# Walking a Minibinder Across an OsmC Family Protein

## The target and the starting design

The target is an OsmC family protein from a Pseudobdellovibrionaceae bacterium. Many members of this family help bacteria detoxify peroxides.

Target sequence: MKLPLQFQVKCHSQSGIQKVWSIDSYGQQTLCAIPSEFGGPGGGLSPEDLFAQALTNCFIATFKVYAENSKLTFSDVQVDTNLTVNMNDNKKVTMHSCHFDIRLYQTPQPEKAELLIKKSFESGFILNSVKTELSYSLQICE

The binder is a 79-residue minibinder with two strands followed by helices.

Starting design: GKPYRVNVPIVKENGKKKFYTNATPEQKAGYNKVMQEMFEEALGNRKDLKFLYEILEIYADAGSPFAKRLKEKVKKLLQ

Every structure here was modelled, and binding was judged in silico from how a model rated the interface; nothing was measured.

In the starting pose, the binder's first strand ran alongside the target strand L134–I140, with backbone hydrogen bonds from Y4 to I140, V6 to L138 and V8 to Y136. The binder's helices lay over target helix residues P110–E122, a surface that mixes greasy L115 and L116 with charged E111, K112, E114, K118, K119 and E122. From helix 1, Y31, V34, M35 and M38 reached this surface, and E41 formed a salt bridge with K112. From helix 2 came F51, E54, I55, I58 and Y59. F19, on the second strand, lay against K118.

Each variant below was built on the template, meaning the best design so far, and compared with it.

## V34L

The predicted outcome for V34L, with the starting design as the point of comparison, was a loss. V34 sat on helix 1 against the target's E111, K112 and L115. The model did not place L34 reliably, so its contacts cannot be compared. Leucine is larger than valine, and the extra bulk may have been hard to fit here. The starting design remained the template.

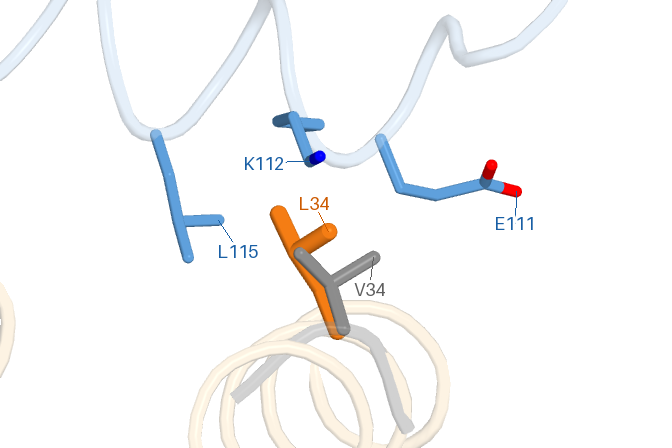
V34L laid onto the earlier design's pose, with the old side chain in gray, the new one in orange, and target residues E111, K112 and L115 in blue. These views use one predicted model apiece and draw its polar contacts as dashes; the text goes by what most predictions agree on, which may be fewer bonds.

## M35L, F51P and I58T

Introducing M35L, F51P and I58T together lowered predicted binding to the target. In the template, M35 touched the target's L115, F51 lay among Y66, L116 and K119, and I58 met K118, K119 and E122. None of the three replacements was placed with confidence. Proline tends to disrupt helices and threonine is more polar than isoleucine, so either could have hurt, but the variant cannot say which substitution mattered. The template stood.

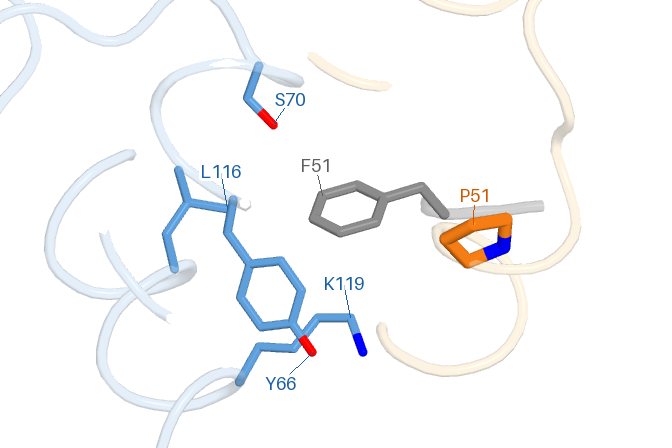
F51P laid onto the earlier design's pose, near target residues Y66, S70, L116 and K119.

## P9Y

A note on P9Y: predicted binding went up, and by a wide margin. P9 sat on strand 1, only grazing the target's S135, and Y9 did little more, brushing L134 and S135. The clearer changes were nearby: I10 gained a backbone hydrogen bond with L134, and V6 gained contact with L138. Some contacts also disappeared, including Y31's hydrogen bond to E114. Proline's rigid ring is a poor fit for a strand, so removing it may have helped the strand pair with the target. P9Y was carried forward in the template.

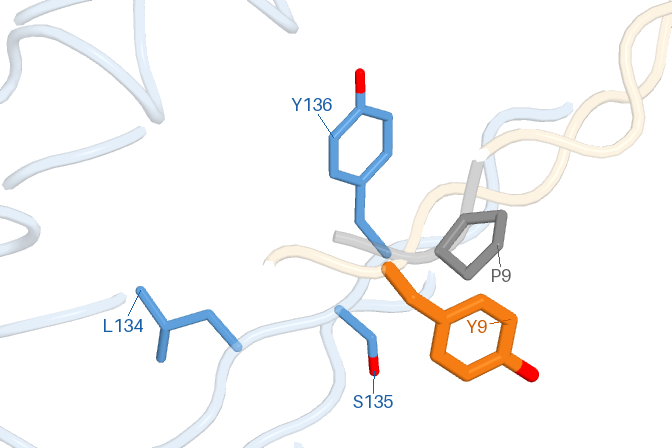
P9Y beside target residues L134, S135 and Y136.

## Y59W

The Y59W variant's modelled grip on the target was much looser than before. Y59, on helix 2, rested against the target's L115 and K118, and W59 touched the same two residues. The contacts therefore do not account for the size of the drop. Tryptophan is bulkier and lacks tyrosine's hydroxyl, and either difference may have counted against it. The substitution was dropped.

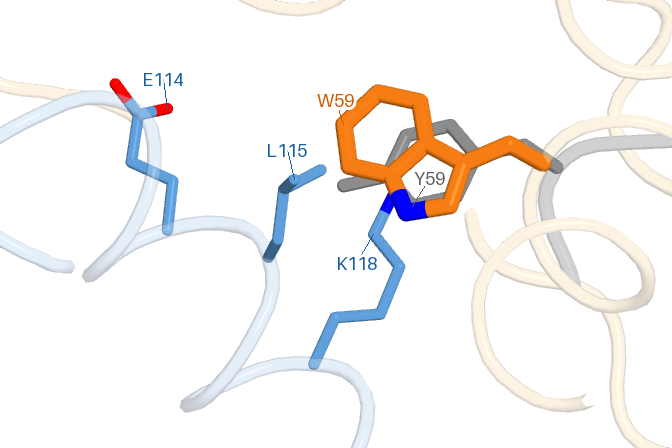
Y59W near target residues E114, L115 and K118.

## F19L

Relative to the template, predicted binding deteriorated sharply with F19L. On strand 2, F19 had spread over the target's K118, F121 and E122, whereas L19 kept only K118. Leucine has no aromatic ring, and losing that broad, flat surface is a likely reason for the decline. F19 stayed.

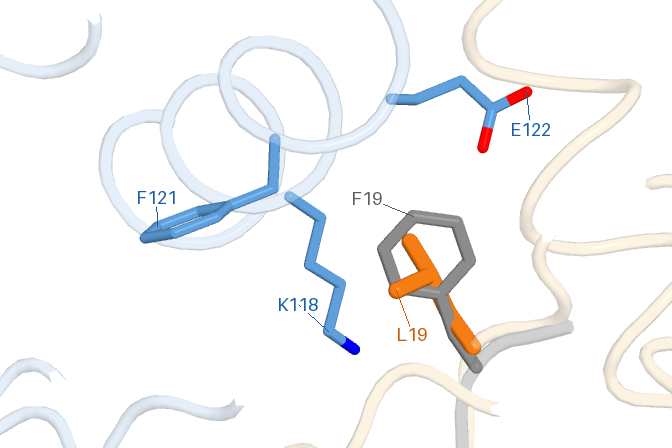
F19L near target residues K118, F121 and E122.

## F51W

Making F51W in this binder sent predicted binding well down. F51, on helix 2, nestled among the target's Y66, L116 and K119. W51 kept all of those neighbors, added N69, and formed a hydrogen bond to S70. On contacts alone it looked like an improvement, so they do not explain the result; the larger side chain may simply have fitted less comfortably. F51 was retained.

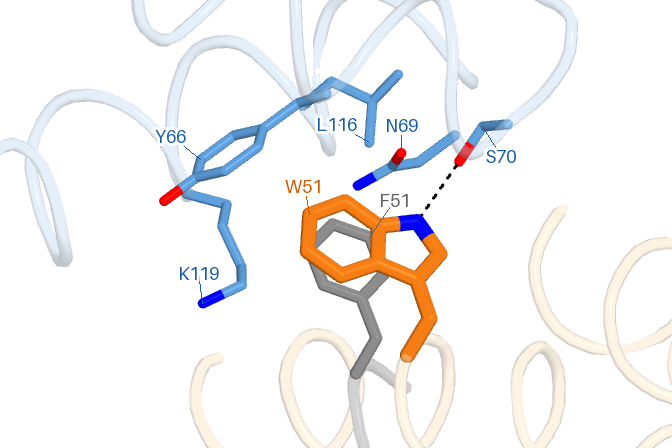
F51W among target residues Y66, N69, S70, L116 and K119.

## Y31R

The predicted outcome for Y31R, measured against the template, was a large loss. Y31, on helix 1, touched the target's E111, E114 and L115. R31 formed a salt bridge with E114 but lost E111, and its positive charge came close to the positively charged K118. That repulsion, together with the loss of an aromatic ring, may have outweighed the new salt bridge. The template was unchanged.

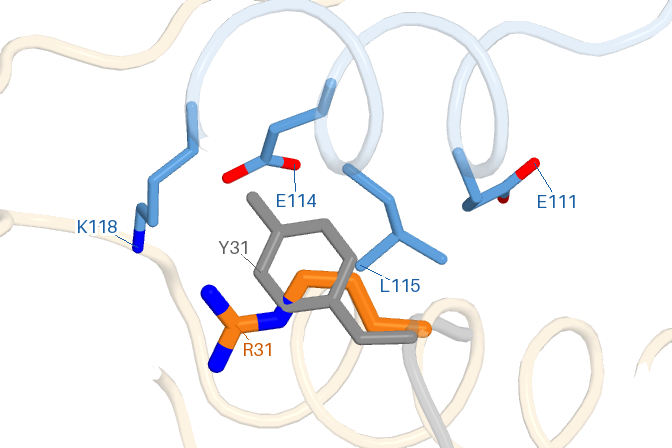
Y31R near target residues E111, E114, L115 and K118.

## E54W

Introducing E54W strongly lowered predicted binding to the target. E54, on helix 2, made a salt bridge with the target's K119. W54 had no dependable placement, but tryptophan carries no charge and could not have kept that bridge, which probably contributed to the loss. E54 stayed in place.

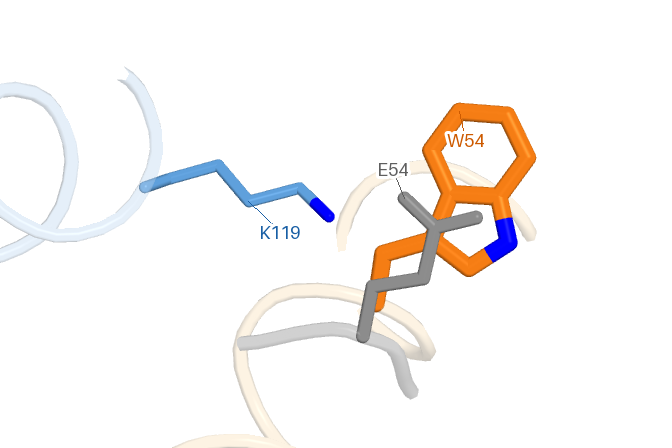
E54W near target residue K119.

## I10V

A note on I10V: predicted binding went down. On strand 1, I10 touched the target's F121 and L134 and made a backbone hydrogen bond with L134. V10 kept the backbone bond and the contact with L134 but no longer reached F121. Valine is the smaller side chain, so the lost greasy contact is a reasonable explanation. I10 remained.

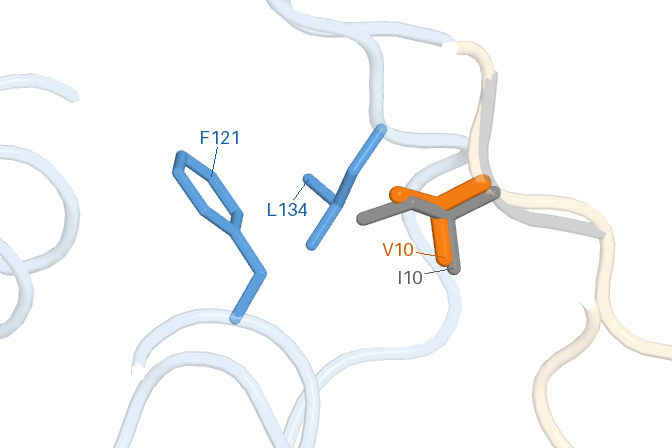
I10V near target residues F121 and L134.

## I58V

The I58V variant's modelled grip on the target was looser than before. I58, on helix 2, met the target's K118, K119 and E122, while V58 no longer touched K119. Nearby, F51 also lost K119 and I55 lost L115. The shorter side chain probably covered less of the surface. The template kept I58.

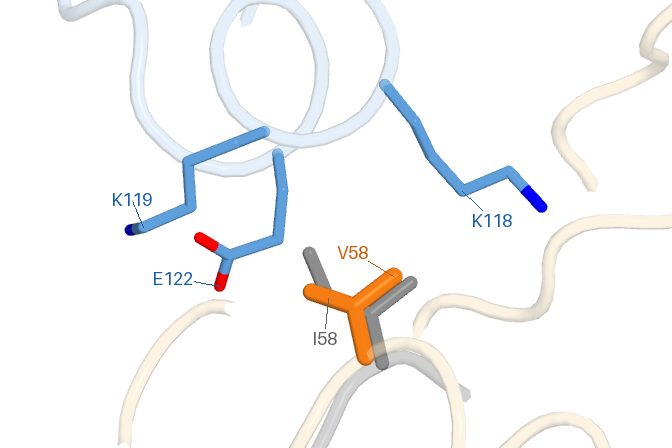
I58V near target residues K118, K119 and E122.

## V34A, K50Q and A62Q

Relative to the template, predicted binding improved with V34A, K50Q and A62Q made together. A34, on helix 1, kept contact with the target's E111 and K112 but gave up L115, which M35 now touched. On helix 2, Q62 gained a hydrogen bond to K118, while position 50 had no steady target contact before or after. Polar glutamine suits a charged neighbor such as K118, but the gain cannot be credited to any one substitution. All three entered the template.

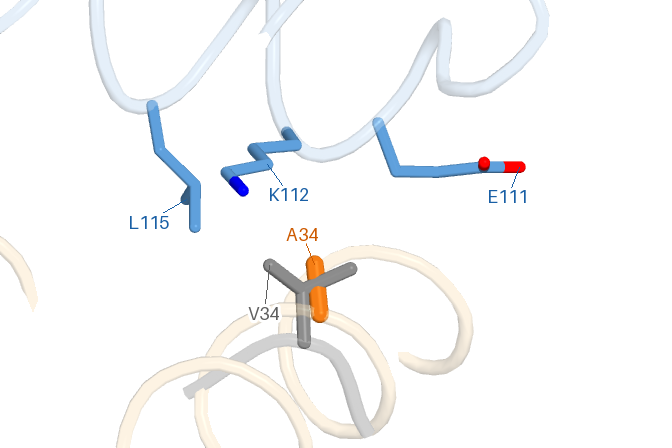
V34A near target residues E111, K112 and L115.

## Y31R, on the updated template

Making Y31R in this binder again sent predicted binding well down. As before, R31 lost the target's E111, kept E114 and L115, and brought its positive charge near K118. This time no salt bridge with E114 appeared. The result fits the earlier inference that arginine's charge is poorly placed here. Y31 stayed.

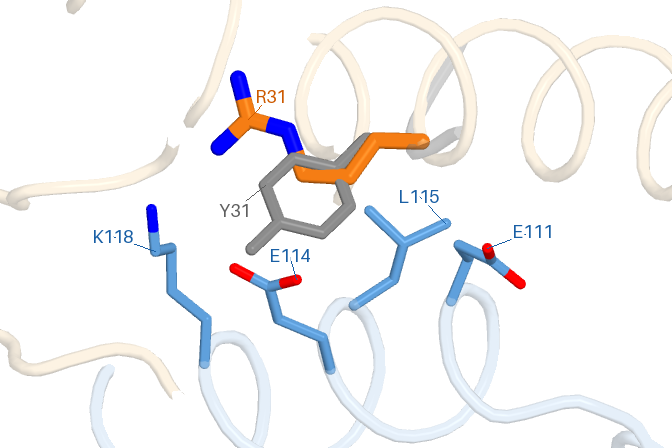
Y31R on the updated template, near target residues E111, E114, L115 and K118.

## Y31F, E41Y and F51Y

The predicted outcome for Y31F, E41Y and F51Y together, with the template as the point of comparison, was a large loss. None of the new side chains was placed with confidence. E41Y removed the negative charge that had paired with the target's K112, which may be part of the story, but the three effects cannot be separated. The template was kept.

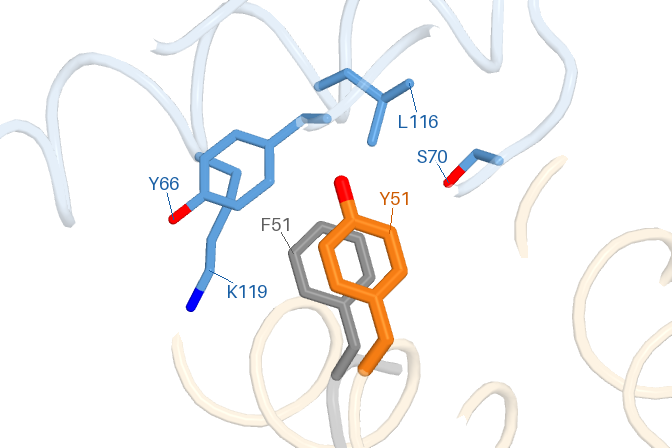
F51Y near target residues Y66, S70, L116 and K119.

## K17E, F19Y and Y59H

Introducing K17E, F19Y and Y59H together strongly lowered predicted binding to the target. On strand 2, K17 had formed hydrogen bonds to N128 and to the backbone of F121 and E122; E17 only skimmed E122 and N128. Y19 kept K118 but lost E122, and H59 still touched L115 and K118. Placing a negative charge beside E122 may have been costly, though the blame cannot be assigned. None of the three was adopted.

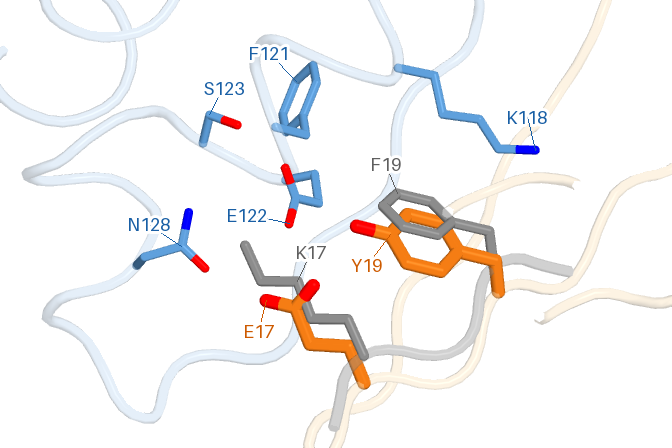
K17E and F19Y near target residues K118, F121, E122, S123 and N128.

## F19L, on the updated template

A note on this second F19L: predicted binding again went down by a wide margin. Here L19 kept both of F19's contacts, the target's K118 and E122, so lost contacts at this position cannot be the explanation. Loss of the aromatic ring remains the simplest inference that fits both tests. Nearby, K17 also lost its hydrogen bond to the backbone of F121. F19 was kept.

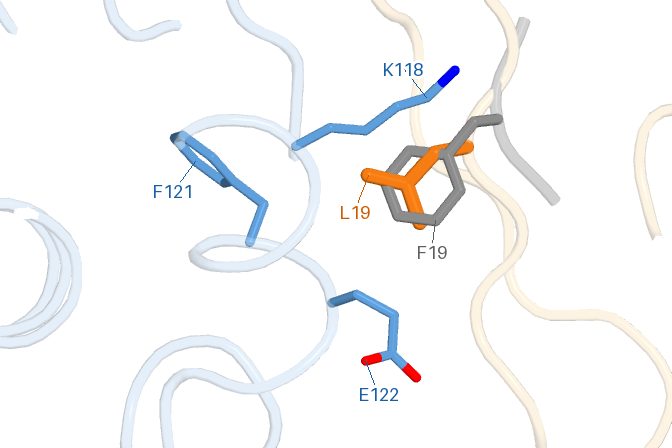
F19L on the updated template, near target residues K118, F121 and E122.

## T21D

The T21D variant's modelled grip on the target was tighter than before. T21, on strand 2, had no steady contact with the target, whereas D21 formed a salt bridge with K118. Y59 also gained a hydrogen bond to K118. Pairing a negative charge with a lysine is the likely source of the gain. T21D joined the template.

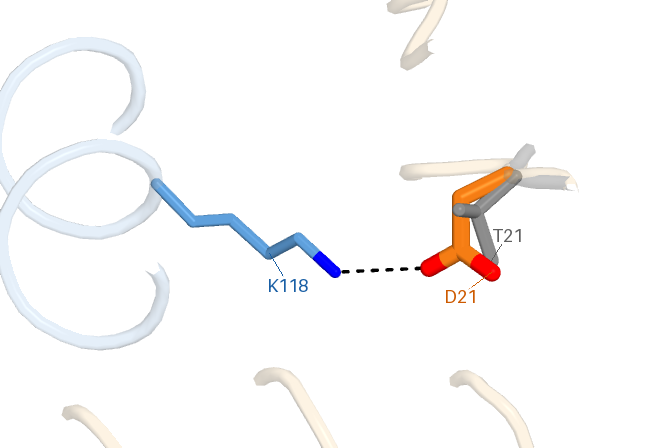
T21D near target residue K118.

## Y4L

Relative to the template, predicted binding held about level with Y4L. L4, on strand 1, kept the backbone hydrogen bond with the target's I140 and the contact with its side chain, and added P110. Both side chains offer a greasy surface, which may be why the exchange cost little. The template kept Y4.

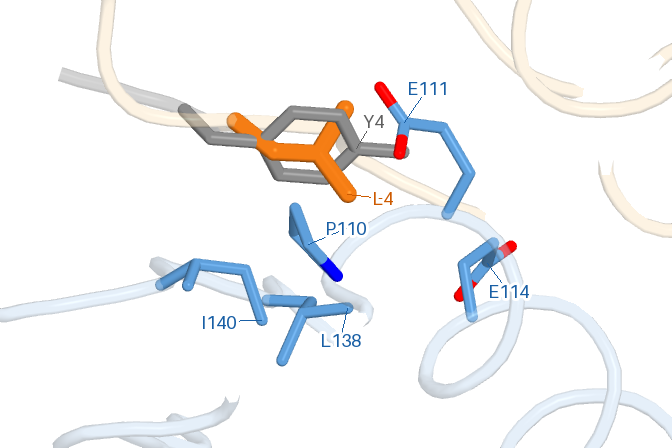
Y4L near target residues P110, E111, E114, L138 and I140.

## R5S

Making R5S in this binder left predicted binding about where it was. R5, on strand 1, had a hydrogen bond to the target's Q139; S5 only skimmed L138 and Q139. That bond apparently added little to the prediction. R5 was retained.

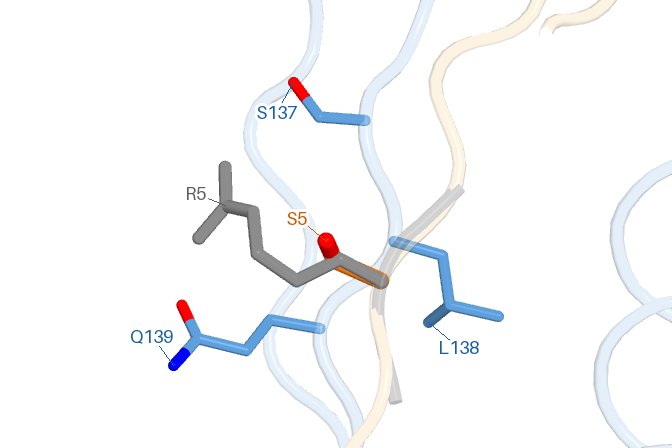
R5S near target residues S137, L138 and Q139.

## The best design

The best design carried P9Y, T21D, V34A, K50Q and A62Q, and its predicted binding was far better than the starting design's.

Final design: GKPYRVNVYIVKENGKKKFYDNATPEQKAGYNKAMQEMFEEALGNRKDLQFLYEILEIYADQGSPFAKRLKEKVKKLLQ

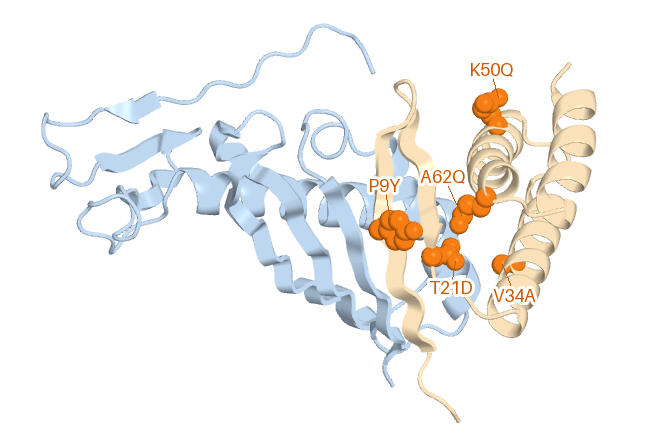
The whole final complex, with the target in pale blue, the binder in pale orange, and the side chains that differ from the start shown as orange spheres.

## What this target wants from a binder

The predictions favor a first strand that pairs with target strand L134–I140. Position 9 did better with tyrosine than with proline, and position 10 wanted isoleucine's full size rather than valine's. Positions 4 and 5 were more forgiving: leucine matched tyrosine at 4, and serine matched arginine at 5.

Over the target's helical surface, the predictions favor aromatic side chains at particular places: phenylalanine at 19 rather than leucine, tyrosine at 31 rather than arginine, phenylalanine at 51 and tyrosine at 59 rather than tryptophan. Position 58 favored isoleucine over valine. Tyrosine at 19 or 51, phenylalanine at 31 and histidine at 59 appeared only in losing combinations, so their individual effects remain open.

The target's lysines favor negative partners: E54 for K119 and D21 for K118, with E41 probably doing the same for K112. Q62 may also help at K118. At position 34, leucine did worse than valine; alanine arrived in a winning combination, which hints that small is better without proving it.

The predictions advise against placing positive charge near K118 from position 31, giving up the charge at 54, or assuming that a larger side chain with more contacts must bind better. F51W is the reminder: it gained contacts and still fared far worse.